Shaping a nanobody against the PH domain of actin filament-associated protein 1-like 2

The surface covered by this nanobody was one face of a helix, together with a neighbouring strand and loops. It belonged to our target, the PH domain of actin filament-associated protein 1-like 2 from Xenopus laevis. Nothing was measured in a lab: every structure was predicted, and every outcome was judged by computation.

The target sequence: ALETSNYLNVLINSQWKSRYCCIKDGQLHFYQDRNKTKNAAQPVSLIGCDIIPQPTQDHLYSFRILQNGEELATLEAKSSEDMGHWLGLLLLESG

The starting nanobody: DVQLQASGGGSVQAGGSLRLSCVASQNLPRLIVDGWYRQVPGSQRERVALIIFKRINSAGSVEGRFTISRDNAKNSIYLQMNNLKPEDSAVYYCRALHLGDYWGQGTQVTVSS

Predicted structure:
Amino acid sequence: ALETSNYLNVLINSQWKSRYCCIKDGQLHFYQDRNKTKNAAQPVSLIGCDIIPQPTQDHLYSFRILQNGEELATLEAKSSEDMGHWLGLLLLESG
Amino acid sequence: DVQLQASGGGSVQAGGSLRLSCVASQNLPRLIVDGWYRQVPGSQRERVALIIFKRINSAGSVEGRFTISRDNAKNSIYLQMNNLKPEDSAVYYCRALHLGDYWGQGTQVTVSS
């Protein structure tokens, strides 16, 4: 089954941080942990966005979310399968 | 580097069928997200159908008429299009997305009334 919430590494202020990421109502939400008590970053609208894989030597499963050419987030999945799972979910939400 | 070769387009009358094929130039570890998109000149490319791992998602306008499938042994993705309508006329592009984002060159589908 496809999970719509799980931990991802998110690039925040030039540092990679683990965040509990959730897709809800066309947005990607970032929480500090699975308890969802505080947003750890501004939610990103997924409608009309572009999802771009950006593998590097140190971050093979990384990808970017862009909207109108503006980068809204850079994320890293935990594995090849996890990356494909998230890319697919995000593409569905982007329309 | 992966190359996708799309084929199977052509001209048909409304109500007809076509089967599009897309062959990858090399084995991908797994084609995790595969899809078909279409584009009418002057419009944005729109999603037609996706395979996400083991699940299929189709646009509402083609639901029940188009079927996407994958044959891993042949490194191929297919789009079976039934009960075609003039509004289905477009260039159809296959896509494979994972560590890279690869697109086929497109194949024209023309449906006449």

Residues were numbered sequentially along each chain, not by an antibody scheme, and all swaps were in the binder.

1. The first variant combined I32L, L50I, I52L and H98Y. In the binder, Ile32 in CDR1 had rested on target Gly84, Leu50 and Ile52 in CDR2 had lain around target Leu92, and His98 in CDR3 had hydrogen-bonded to target Ser80. It ranked lower than the start. No reliable pose emerged, and no single swap could be blamed.

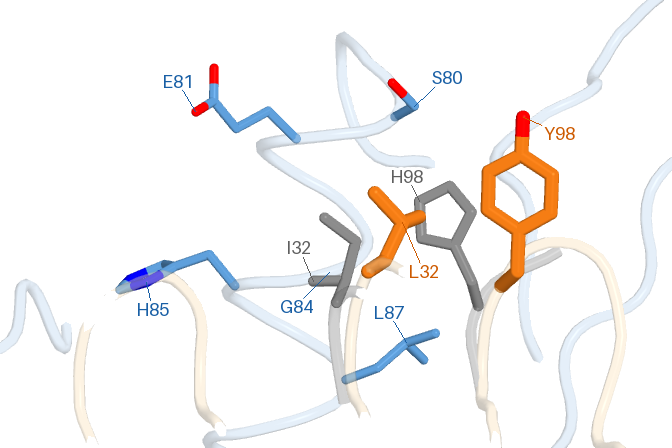
H98Y and I32L near target Ser80, Glu81 and Gly84, with old side chains gray, new ones orange and target residues blue. Only one of the repeated predictions is pictured each time, with dashes for its possible hydrogen bonds; the text goes by what most predictions agree on, which may be fewer bonds.

2. Next came L97W in CDR3, where the leucine had nestled against target Pro53, Leu87 and Leu91. This ranked far lower. The binder could not be placed with confidence, perhaps because tryptophan was too bulky for that hydrophobic patch.

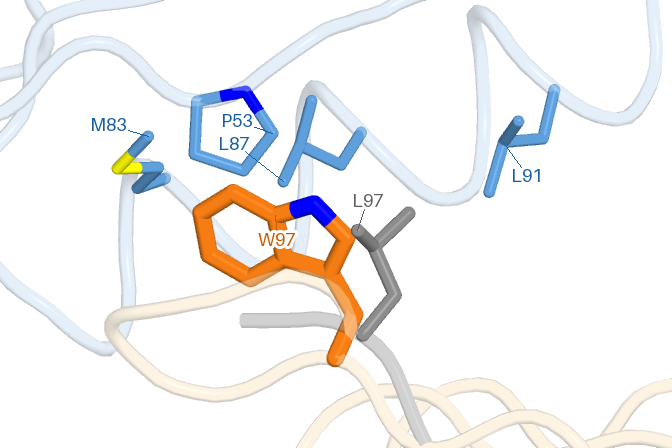
L97W beside target Pro53, Leu87 and Leu91.

3. R30Y, I32Y, F53L and L97M arrived together. Binder Arg30 and Phe53 had grazed target Glu81, Ile32 had met target Gly84, and Leu97 had occupied its hydrophobic patch. The ranking hardly moved, so the start remained the running best. Both tyrosines reached target Ser80, the new leucine met target Gly84, and methionine kept the partners of Leu97, suggesting that a flexible chain fitted there. Lost contacts at binder His98 and Leu99 may have offset any gains.

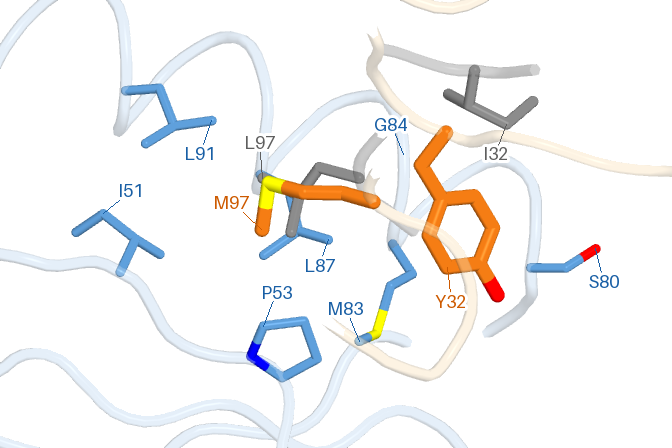
L97M and I32Y with target Pro53, Ser80, Gly84 and Leu87.

4. L50D replaced a CDR2 leucine that had only brushed target Leu91 and Leu92. The variant ranked far lower and gave no dependable pose. Burying a charge beside those leucines would probably have been costly.

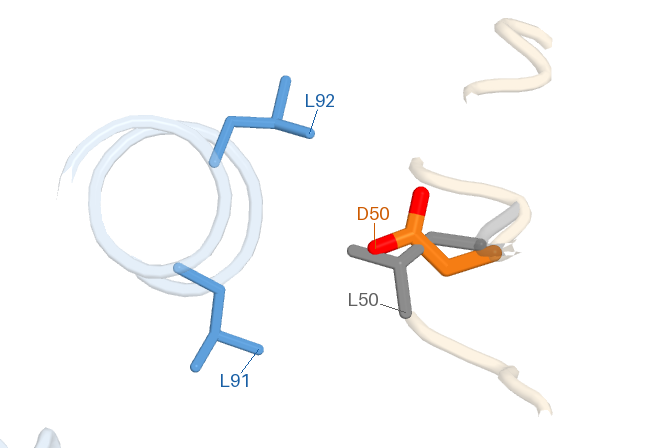
L50D, laid onto the earlier design's pose, near target Leu91 and Leu92.

5. Also in CDR2, N57K changed an asparagine that had leaned on target Leu92. It ranked higher and became the running best. The lysine hydrogen-bonded to the backbone of that leucine, and its long, positive side chain plausibly suited the carbonyls exposed at the helix's end. Binder Arg47, in the framework, meanwhile moved its hydrogen bonding from target Leu91 to Cys49 and Ser94.

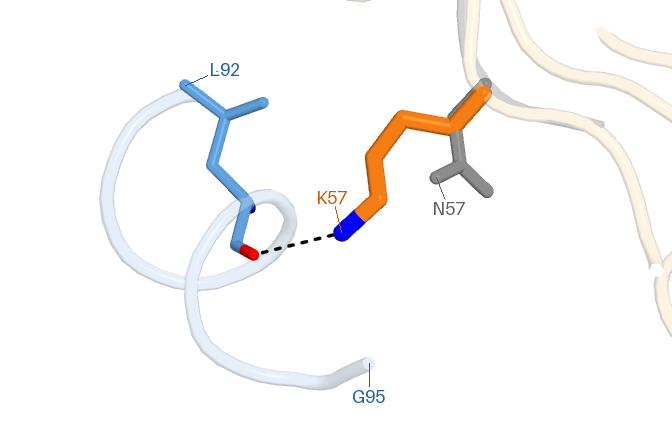
N57K near target Leu92 and Gly95, with the old binder laid onto the new pose.

6. D101G removed a CDR3 side chain that had touched target Pro53. The result was about level, and the swap was not kept. Glycine made no lasting contact, while binder Arg30 gained a salt bridge to target Glu81. The aspartate's contact therefore seemed dispensable.

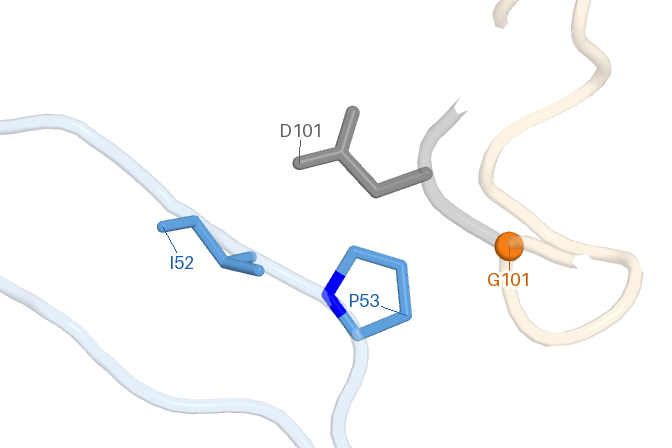
D101G beside target Ile52 and Pro53.

7. L31V and I32V in CDR1 came with F53D and R55K in CDR2. Binder Leu31 had lacked a steady partner, Ile32 had sat on target Gly84, Phe53 had now covered target Leu2, His85, Gly88 and Leu92, and Arg55 had skimmed target Leu92. This variant ranked far higher, and all four swaps were carried forward. The pose shifted: Val31 met target Glu81, Val32 came away, Asp53 hydrogen-bonded to target His85, and Lys55 lay against target Leu2. Binder Arg30 formed a salt bridge with target Glu81, and binder Val33 settled onto target Leu87 and Gly88. Better seating along the helix was a likely reason, though no swap could be credited alone.

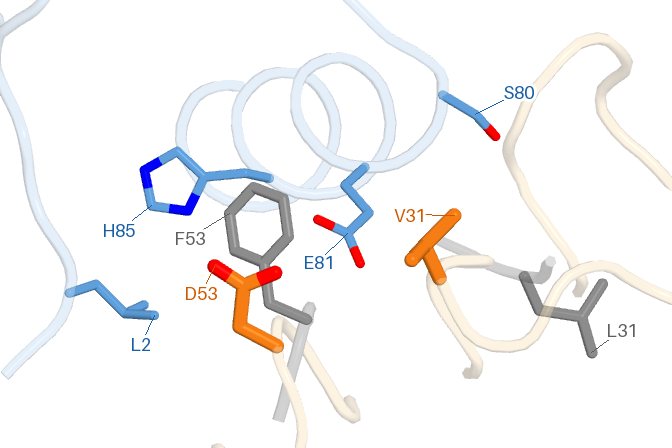
F53D and L31V near target Glu81 and His85, with the old binder laid onto the new pose.

8. I52W enlarged a CDR2 residue that had contacted target Gly88. Ranking higher, it took over as the running best. Tryptophan spread across target His85, Gly88 and Leu89. Glycine leaves a shallow hollow on a helix, and the broad ring probably covered it more fully than isoleucine had.

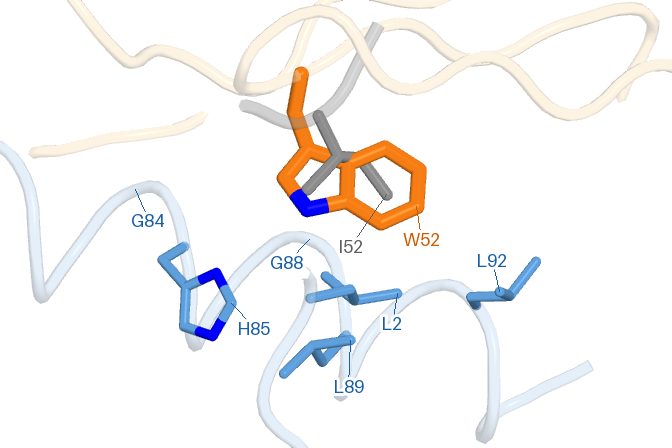
I52W with target His85, Gly88 and Leu89.

9. G100R put arginine in place of a CDR3 glycine that had scarcely reached target Pro53. It ranked lower. Arginine made the same faint contact, so the contacts offered little explanation; the loop may have preferred glycine's flexibility.

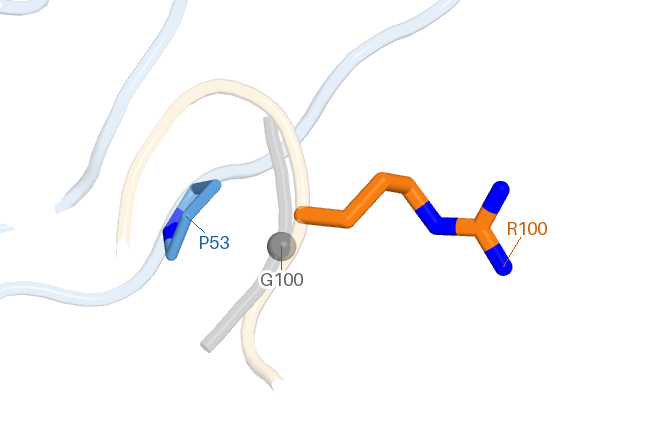
G100R beside target Pro53.

10. Then V31L, W52V, K55R and G100R were combined. Binder Val31 had touched target Glu81 and Gly84, Trp52 had covered the hollow, Lys55 had met target Leu2, and Gly100 had lain near target Pro53. The combination ranked lower. Leu31 and Arg55 in the binder widened their contacts, while Val52 traded target His85 and Leu89 for Leu92. Losing the ring may have hurt, but G100R had already lowered the ranking by itself.

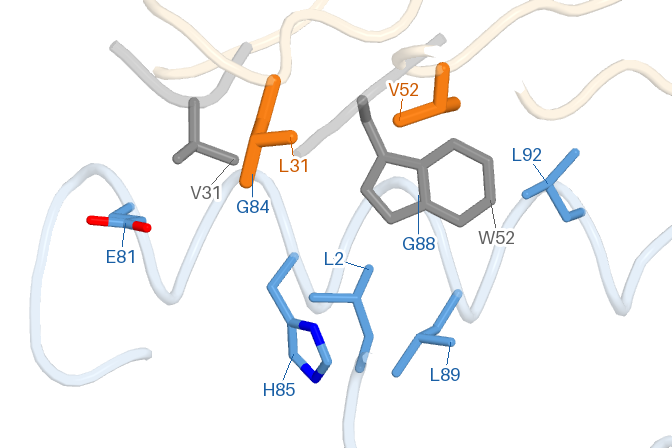
W52V and V31L with target Glu81, His85, Gly88 and Leu92.

11. V33T added polarity to a CDR1 position that had pressed against target Leu87 and Gly88. The variant came out far lower. Threonine touched target Leu91 instead, and binder His98 and Leu99 lost contacts. Since threonine and valine are similar in size, the likely trouble was a hydroxyl on a nonpolar surface.

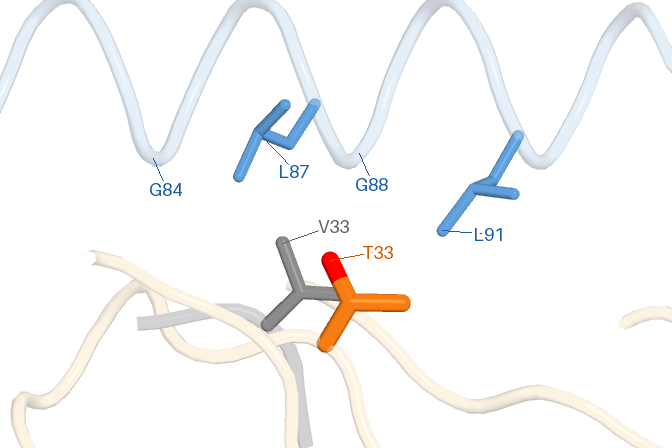
V33T near target Leu87, Gly88 and Leu91.

12. With H98D, aspartate replaced the histidine that had hydrogen-bonded to target Ser80 and rested against target Met83. This ranked far lower. Aspartate made only glancing contacts, and the salt bridge from binder Arg30 disappeared. The short, charged side chain apparently could supply neither the ring's packing nor its hydrogen bonding.

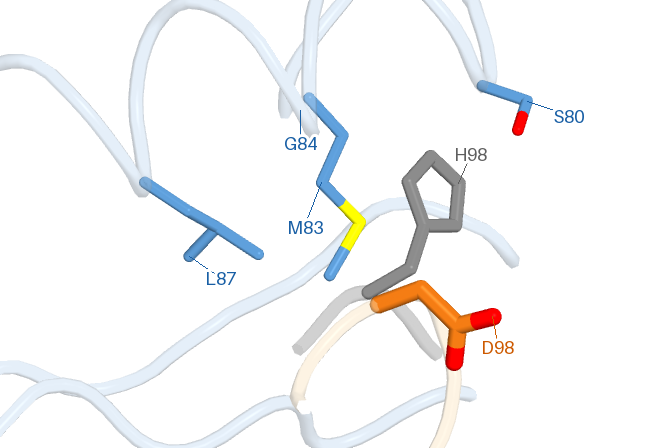
H98D with target Ser80, Met83 and Leu87.

13. L97W returned in the newer design, where the leucine had contacted target Pro53 and Leu87. Again it ranked far lower. Tryptophan kept those partners, added target Leu91 and hydrogen-bonded to the backbone of target Ile51, but binder Arg30, Val33 and His98 all lost interactions. Its bulk probably disturbed the fit along the helix.

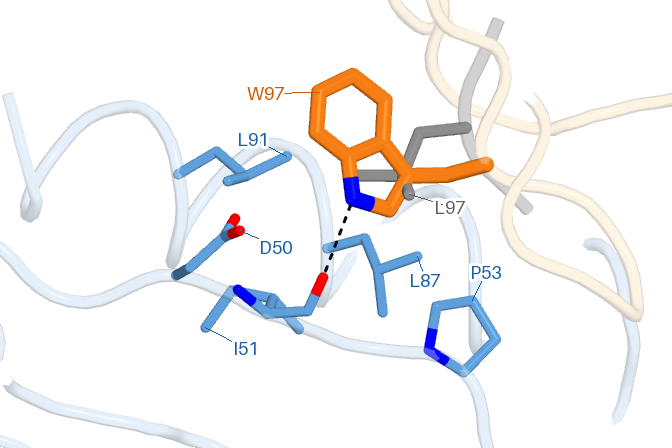
L97W among target Ile51, Pro53, Leu87 and Leu91.

14. D101I changed an aspartate that by now had only grazed target Pro53. It placed far lower than the running best. Isoleucine settled against target Ile52 and Pro53, while binder Val31, Val33 and Arg47 lost contacts with the helix. Glycine had been tolerated here earlier, so the branched hydrophobic chain seemed a likelier cause than the missing charge.

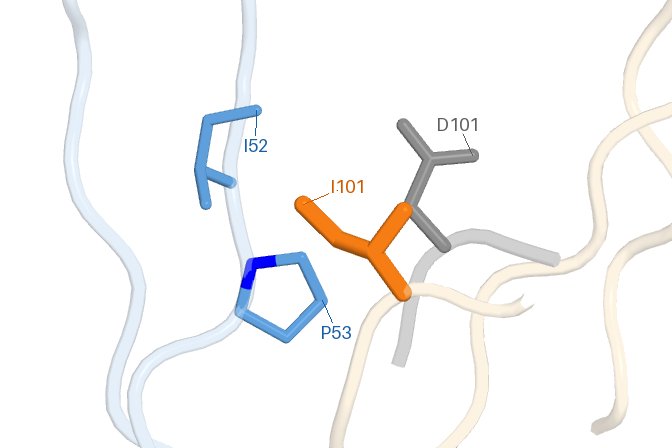
D101I beside target Ile52 and Pro53.

15. W52V was joined by H98G, L99T and G100R. Binder Trp52 had spanned the hollow, His98 had held target Ser80, Leu99 had tucked against target Leu60, Tyr61 and Met83, and Gly100 had bordered target Pro53. Together the swaps ranked far lower. Val52 let go of target His85 and Leu89, Gly98 of target Ser80, and Thr99 of target Leu60, while Arg100 added no partner. Several losses probably contributed, in unknown shares.

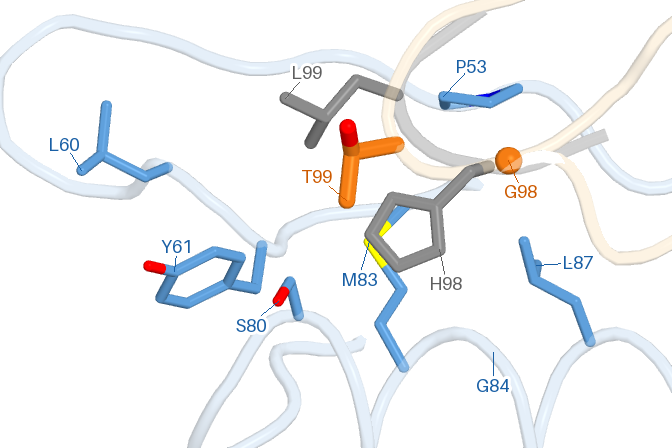
L99T and H98G with target Leu60, Tyr61, Ser80 and Met83.

16. I56T altered a CDR2 isoleucine that had made no stable contact with the target. The ranking was far lower. Threonine made none either, so direct contacts did not explain the result. Binder Val33 and His98 lost interactions, hinting that the isoleucine had supported the binder's own shape.

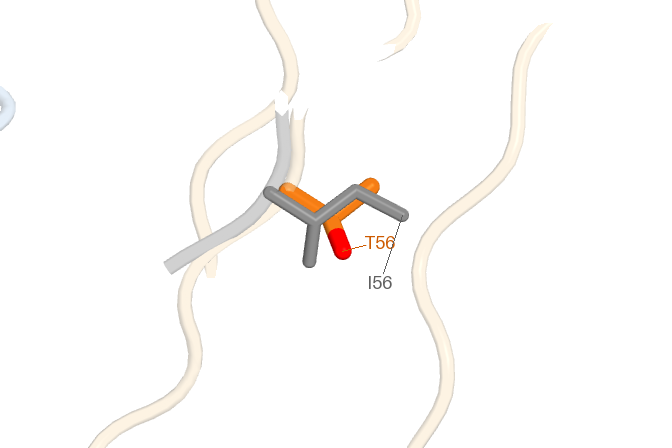
I56T, with the old binder laid onto the new pose and no target residue close enough to draw.

The best design overall was variant 8, carrying L31V, I32V, I52W, F53D, R55K and N57K. It ranked far higher than the start, and its interface was predicted with confidence.

Its sequence: DVQLQASGGGSVQAGGSLRLSCVASQNLPRVVVDGWYRQVPGSQRERVALIWDKKIKSAGSVEGRFTISRDNAKNSIYLQMNNLKPEDSAVYYCRALHLGDYWGQGTQVTVSS

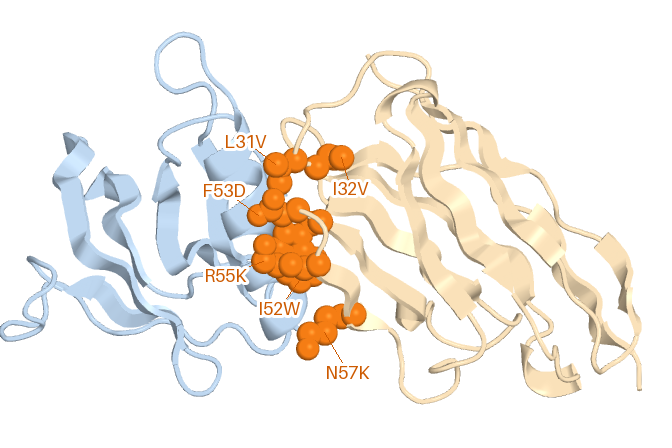
The whole final complex, with the target pale blue, the binder pale orange and side chains that differ from the start as orange spheres.

So what did this target want? The predictions favored hydrophobic side chains fitted to the helix and its flank: a broad ring at binder position 52 over target Gly88, valine at 33 against target Leu87, and leucines at 50, 97 and 99 against target Leu91, Pro53 and Tyr61, respectively. Around that core they favored polar partners, with binder His98 at target Ser80, Arg30 at target Glu81 and Arg47 at the backbone of target Leu91. Lysine was preferred at binder position 57, near target Leu92. Binder Val31, Val32, Asp53 and Lys55 were supported only as a group, and the hydrogen bonds first made by Asp53 and Lys57 were not among the final contacts.

The predictions argued against aspartate at binder positions 50 and 98, threonine at 33 and 56, tryptophan at 97, arginine at 100 and isoleucine at 101. Above all, they favored keeping the whole binder seated along the helix over adding contacts at any one spot.